Target, the YopX protein domain-containing protein from Clostridia: MDIKINFKIYNKILNKCFSVTRIDYIDKQIYYLNKDKNEEAIVSFDDSILLLPTGIHDASGREIFQGDVISYQENSFTYKKTAEVIYENGCFFTKQILPKNIALTAQKENLDLDNFKDLLYLSTLSTTKPVKIIGNIFSYKPSKNSGKIKITV

Starting nanobody binder, numbered sequentially along its chain: EVQLVESGGGLVQPGGSLTLSCAASGFTFSLYRMAWYRQAPGKKRELVAGVDVRGSTRYMDSVKGRFTISRDNAKNSVYLQMNSLRAEDTAVYYCAALRVTPQGTLTVYWGQGTLVTVSS

In silico complex, binder last:
């Protein structure tokens, strides 16, 4: 397996993602390129989240990382879905992000919708349907204008 | 047209058992996630147990090991086996069917509820 190690981090202090240049395991620090200042900078393990490269690319050829938010459509008869790329059980998955109005209604009605979010292998989506990176989970805001609600007693 | 009809509630002593049933009609049962919720007086309705379209189950912490949810797609029915019942399990139990359709609609159907009373 050819692995190109190209980690990113989410810096919790700056609320931004950066490309990793060095990981100091002894001192528990991550060095990263701050392109805004054209310089290398440092953040501790505790103040950052390491984001794994998946080795899978979106329709535009951009590599997908853990924590990316992607859009996809399972087929032409389904609505366009949004998901966070997660790493669990040794695999990369897409965990669906429900439209904001559905999520707010679930909270108001005390519904548990975690069982209703799609959880799919990332590799399956990228080989059968176009996937596009649209953001990352740290800054993404779910759309207000998708999803309809029907509640019947 | 859409109906969820719960049955099996009643009065039972602590440590006893009950089986709740929910018969569904008016929709394609196998496409819906099914769940049991309960509401005790003065409390918010809470998820007790759920089973998704693939048969995967989940339970609230206080009922794990005592309650079992199951579904039978051939009979359009979902069941809740309740064992080792406690006074705190006293509530109206509601069957629910939940789905996000291919068109992006969240659809939730509720039953009318069946009362379970656990008391000496």
């Amino acid at each position: 397996m050819d692995i190109k190690i190209n980690f990113k981090i989410y810096n919790k202090i700056l609320n931004k993602c950066f490309s990793v240049t060095r990981i100091d395991y002894i001192d528990k620090q991550i060095y990263y390129l701050n392109k805004d200042k054209n310089e290398e900078a440092i953040v501790s393990f505790d103040d950052s989240i390491l984001l794994l490269p998946t080795g899978i690319h979106d329709a535009s050829g951009r590599e997908i990382f853990q924590g990316d938010v992607i859009s996809y459509q399972e087929n032409s008869f389904t609505y366009k879905k949004t998901a966070e790329v997660i790493y669990e059980n040794g695999c990369f998955f897409t965990k669906q992000i429900l439209p904001k109005n559905i999520a707010l209604t679930a909270q108001k009605e005390n519904l548990d919708l975690d069982n209703f979010k799609d959880l799919l292998y990332l590799s399956t989506l990228s080989t059968t349907k176009p996937v596009k990176i649209i953001g990352n989970i740290f800054s993404y805001k779910p759309s207000k204008n998708s999803g309809k609600i029907k509640i019947t007693v | 047209e859409v109906q969820l009809v719960e049955s099996g509630g009643g009065l039972v002593q602590p440590g006893g058992s009950l089986t709740l049933s929910c018969a569904a009609s008016g929709f394609t049962f196998s496409l819906y996630r099914m769940a049991w919720y309960r509401q005790a007086p003065g409390k918010k309705r809470e998820l007790v147990a759920g089973v998704d379209v693939r048969g995967s189950t989940r339970y609230m912490d206080s009922v794990k090991g005592r309650f079992t949810i199951s579904r039978d797609n051939a009979k359009n029915s979902v069941y809740l086996q309740m064992n080792s019942l406690r006074a705190e399990d006293t509530a109206v139990y509601y069957c629910a069917a939940l789905r996000v359709t291919p068109q992006g609609t969240l659809t939730v159907y509720w039953g009318q509820g069946t009362l379970v009373t656990v008391s000496s």

Every structure and outcome here comes from computational prediction rather than measurement.

## Positions 98 and 104

Problem: Does changing the binder's L to I at position 98 and G to L at position 104 make the association less stable?

Solution: No, the predicted association becomes far more stable. In CDR3, binder L104 keeps glycine's backbone hydrogen bond to target K148 and adds packing against target Y79 and P99. Binder I98 trades target F116 for D112, while binder R33 gains a salt bridge to that aspartate. Burying more nonpolar surface plausibly helps, though neither change is tested alone. This variant becomes the template, the design that receives subsequent changes.

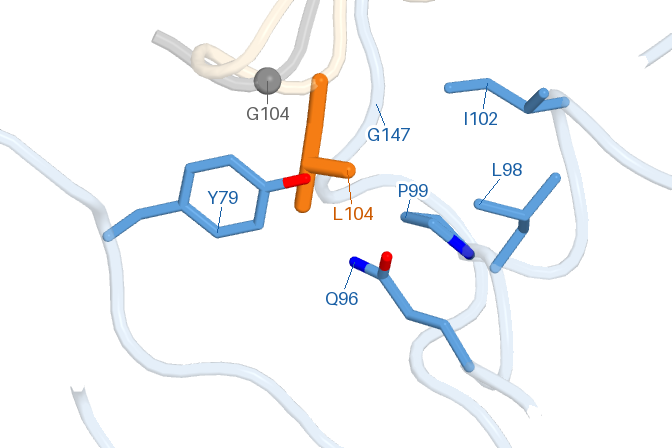
G to L at position 104 near target Y79 and P99, with the old side chain gray, the new one orange and target residues blue. In every panel, a dashed line is a polar contact in that particular model; a bond that most other predictions lack is treated as absent in the text.

## Positions 100 and 106

Problem: What do V to H at position 100 and L to I at position 106 do to the strength of the complex?

Solution: They are predicted to weaken it greatly. In the template, binder V100 touches target I102, L113 and F116, and binder L106 nestles among target I102, T105, L111 and I149. The variant cannot be placed reliably, so we can only infer that this largely nonpolar surface disfavors polar histidine, altered branching or both.

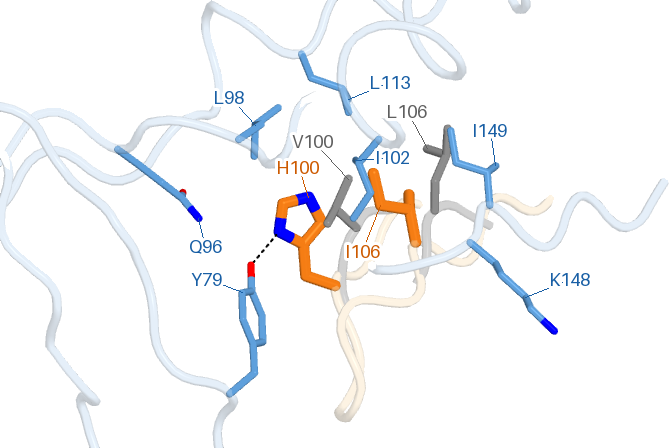
V to H at position 100 and L to I at position 106, near target I102, L113 and I149.

## Positions 101 and 109

Problem: Were the binder to carry T to R at position 101 and Y to P at position 109, how would it fare against the template?

Solution: Far worse, by prediction, and no dependable pose emerges. Binder T101 only grazes target Y79, whereas binder Y109 rests on target T152, between residues that pair with the target's backbone. Proline may distort that pairing, although arginine could also contribute.

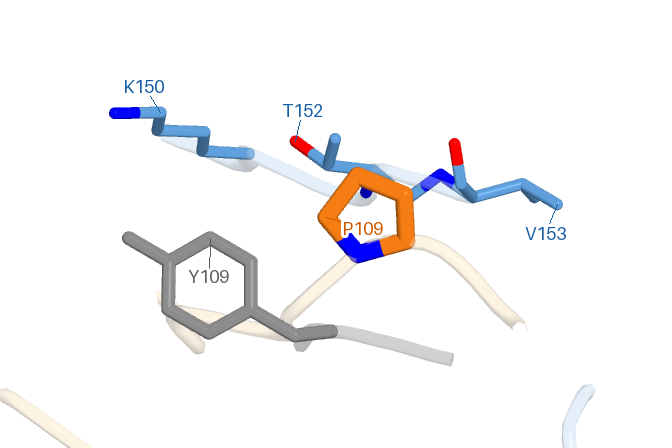
Y to P at position 109, overlaid on the template's pose beside target K150, T152 and V153.

## Positions 101 and 104

Problem: Would T to D at position 101 with L to V at position 104 count as affinity maturation?

Solution: No, predicted affinity erodes. Binder D101 makes no lasting contact. The shorter binder V104 retains target P99 but loses Y79, and binder V100 loses target I102. Reduced packing or the added charge could be responsible.

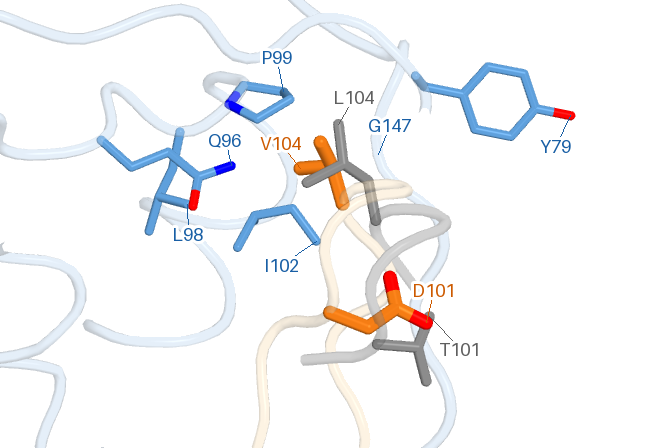
T to D at position 101 and L to V at position 104, near target Y79 and P99.

## Positions 102 and 105

Problem: Can you tell whether P to G at position 102 with T to Q at position 105 improves or worsens binding?

Solution: The pair worsens modelled binding. Binder G102 gives up proline's contact with target Y79, while binder Q105 still lies against target K148. Binder R33 also loses some contact with target D112. Replacing a rigid ring with flexible glycine may loosen the loop.

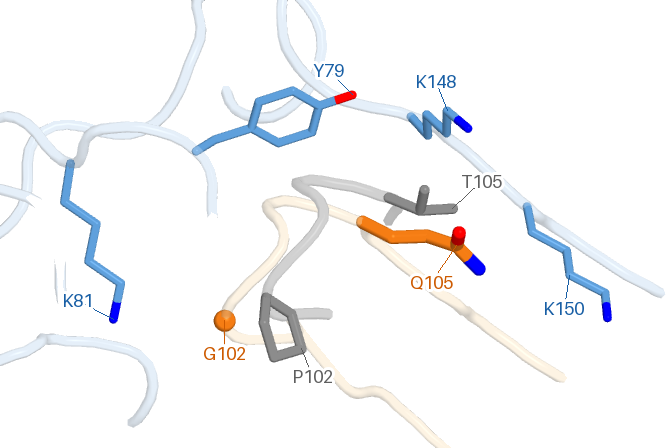
P to G at position 102 and T to Q at position 105, near target Y79 and K148.

## Positions 58 and 104

Problem: What happens to binding with R to N at position 58 and L to Q at position 104?

Solution: It is expected to stay put, and the template is retained. In CDR2, binder N58 replaces a salt bridge to target D112 with a hydrogen bond. Binder Q104 keeps target P99 and the backbone bond to K148, but loses Y79. Neither lost interaction seems essential, unless the changes offset each other.

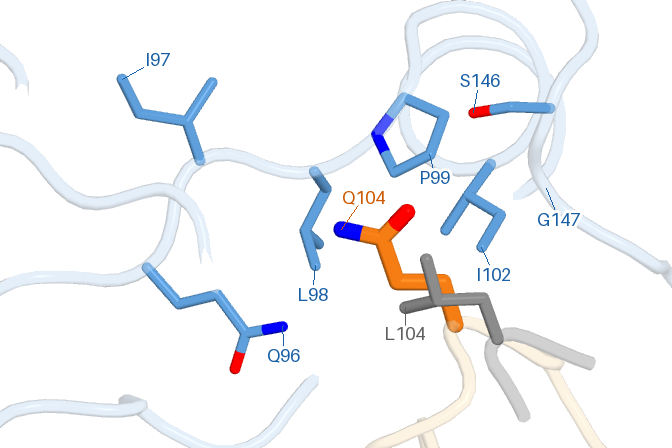
L to Q at position 104, near target P99, I102 and G147.

## Positions 34 and 100

Problem: Do M to N at position 34 and V to I at position 100 destabilize the association?

Solution: No, computed stability rises, and both changes enter the template. Binder position 34, in CDR1, has no persistent target contact before or after. Binder I100 meets target Y79 in place of I102, L113 and F116, while binder L31, R99 and P102 all gain contact with target F77. The loops may sit better together, but neither change can claim sole credit.

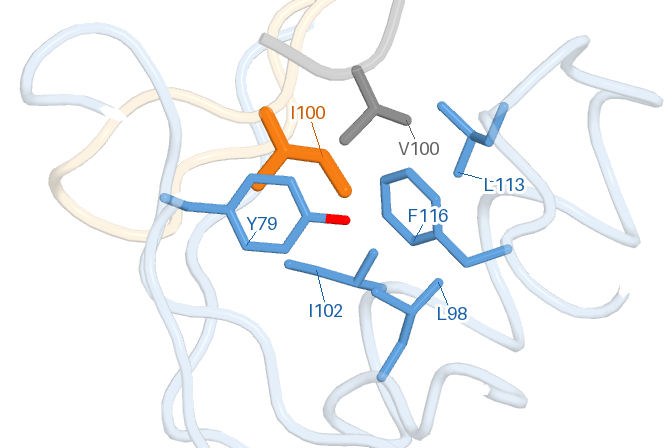
V to I at position 100, near target Y79, I102 and F116.

## Positions 106 and 108

Problem: How do L to N at position 106 and V to Y at position 108 affect the strength of the complex?

Solution: They weaken it sharply in the prediction, leaving no trustworthy pose. Binder L106 and V108 both cover target L111 and pair with the target strand running from K148 to T152. Polar asparagine and bulky tyrosine plausibly fit this close hydrophobic packing poorly.

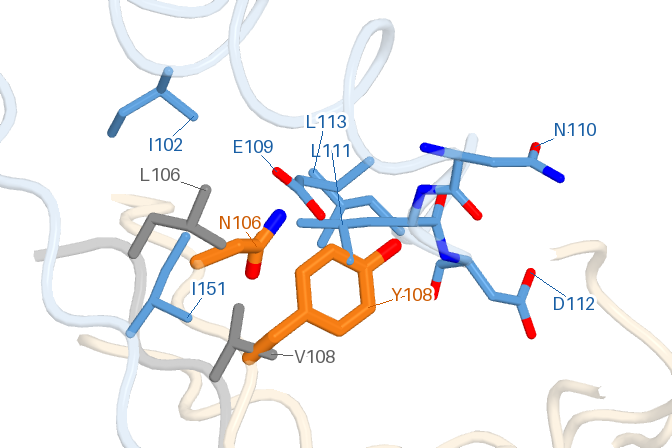
L to N at position 106 and V to Y at position 108, overlaid on the template's pose near target L111 and I151.

## Positions 100 and 109

Problem: With I to P at position 100 and Y to F at position 109, how would the binder compare with the template?

Solution: It is predicted to fare far worse. Template residues I100 and Y109 touch target Y79 and T152 respectively, but the variant's placement is uncertain. Phenylalanine removes only a hydroxyl, so proline's backbone constraint is the likelier, though unproven, cause.

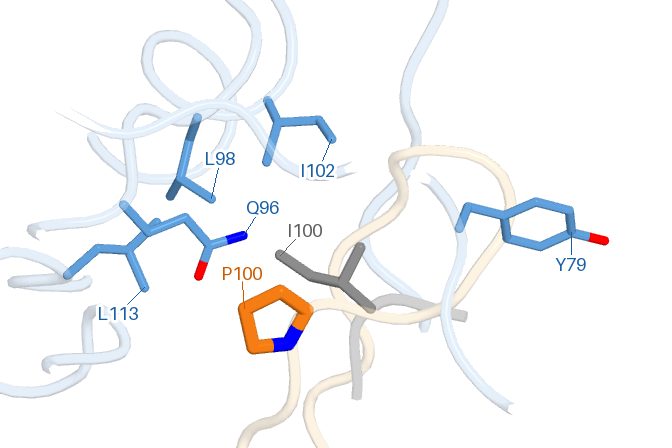
I to P at position 100, near target Y79, I102 and L113.

## Positions 108 and 109

Problem: Would V to E at position 108 and Y to N at position 109 mature affinity?

Solution: No, computed affinity falls steeply. Binder E108 preserves the backbone bonds but loses valine's packing against target L111 and I151. Binder N109 hydrogen-bonds to target T152 instead of packing there, and the pose shifts. A charge probably suits valine's nonpolar niche badly.

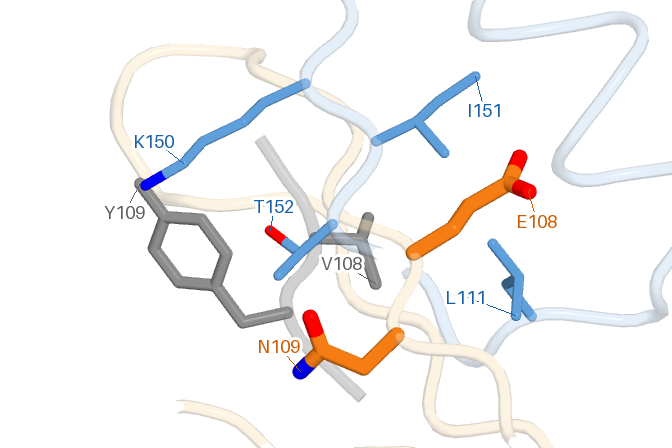
V to E at position 108 and Y to N at position 109, near target L111, I151 and T152.

## Position 51

Problem: Does V to N at position 51 improve or worsen binding?

Solution: It improves predicted binding and joins the template. This binder CDR2 position only brushes target D112 with either side chain. Binder I100 gains contact with target I102, but the local contacts do not explain the improvement.

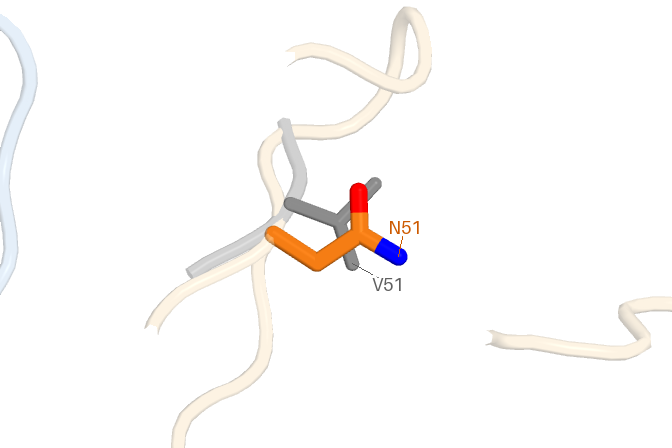
V to N at position 51, with no target residue close enough to draw.

## Positions 104 and 105

Problem: What happens to binding with L to G at position 104 and T to E at position 105?

Solution: It is expected to drop a long way. Binder L104 lies against target Y79, P99, I102 and G147; glycine loses that packing and the backbone bond to target K148. Binder E105 still touches that lysine, without forming a salt bridge. Losing leucine's side chain probably matters, echoing the first variant, though glutamate may share the blame.

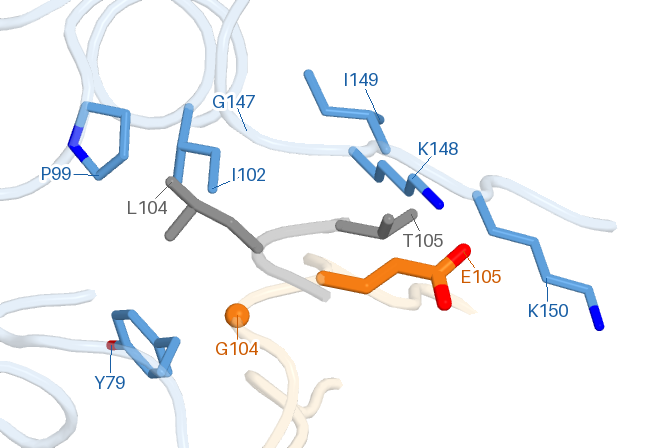
L to G at position 104 and T to E at position 105, near target Y79, P99 and K148.

## Position 108

Problem: Does V to L at position 108 make the association less stable?

Solution: Yes, far less stable as modelled. Binder L108 keeps its backbone bonds and target I151, but exchanges target L111 for E109. Binder R33 and Y37 lose interactions with target D112. This lone change suggests that hydrophobicity is insufficient here: size and shape matter too.

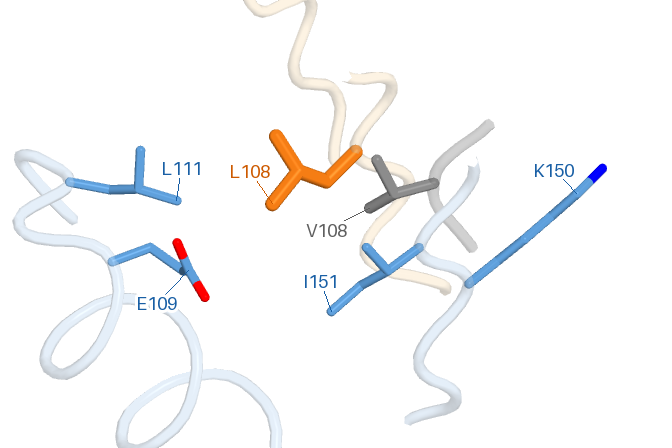
V to L at position 108, near target E109, L111 and I151.

## Positions 100 and 102

Problem: What do I to W at position 100 and P to Y at position 102 do to the complex's strength?

Solution: They greatly reduce its predicted strength. Binder W100 keeps target I102 but leaves Y79 and F116 for target L98 and P99. Binder Y102 holds target T78 but loses F77, as does binder L31. The large rings may unseat the loop.

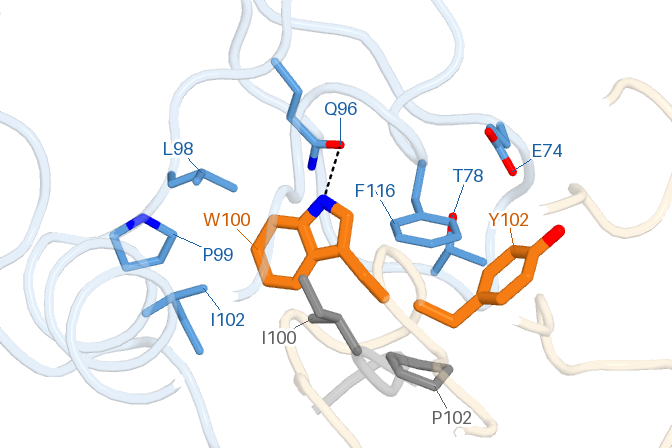
I to W at position 100 and P to Y at position 102, near target T78, L98, P99 and I102.

## Positions 105 and 108

Problem: Were the binder to carry T to Y at position 105 and V to Y at position 108, how would it fare?

Solution: Far worse than the template, by prediction. Binder Y105 adds target K150 to its K148 contact. Binder Y108 gains target I149 and a hydrogen bond to E109, but loses L111. The pose shifts, and binder R33 loses contacts with target D112. The new contacts apparently cannot repay that displacement.

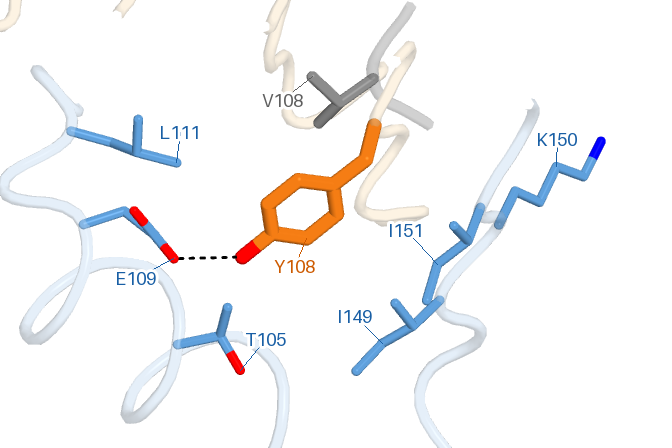
V to Y at position 108, near target E109, L111, I149 and I151.

## What the predictions favor

The best design, predicted to bind far better than the start, combines M to N at position 34, V to N at position 51, L to I at position 98, V to I at position 100 and G to L at position 104.

Its sequence: EVQLVESGGGLVQPGGSLTLSCAASGFTFSLYRNAWYRQAPGKKRELVAGNDVRGSTRYMDSVKGRFTISRDNAKNSVYLQMNSLRAEDTAVYYCAAIRITPQLTLTVYWGQGTLVTVSS

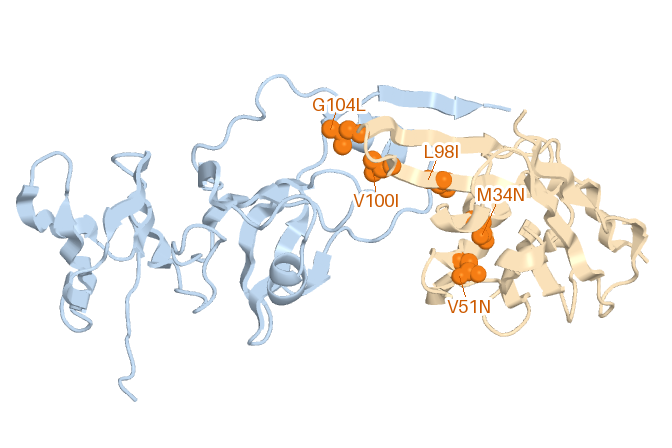
The final complex, with the target pale blue, the binder pale orange and side chains that differ from the start as orange spheres.

The predictions favor backbone pairing between binder positions 104, 106, 108 and 110 and target K148, K150 and T152, supported by well-fitted side chains. On the binder, compact valine at 108 is the clearest preference. Leucine suits 106 and 104, although glutamine appears tolerable at 104. Isoleucine at 98 and 100 and proline at 102 supply further packing, while binder R33, Y37 and R58 offer polar partners to target D112. Asparagine at binder position 51 helps for unclear reasons.

The predictions discourage extra bulk or charge at binder position 108. With less certainty, because the changes come in pairs, they also discourage proline at 100 or 109, aromatic rings at 100, glycine at 102 or 104, and replacing the leucine at 106.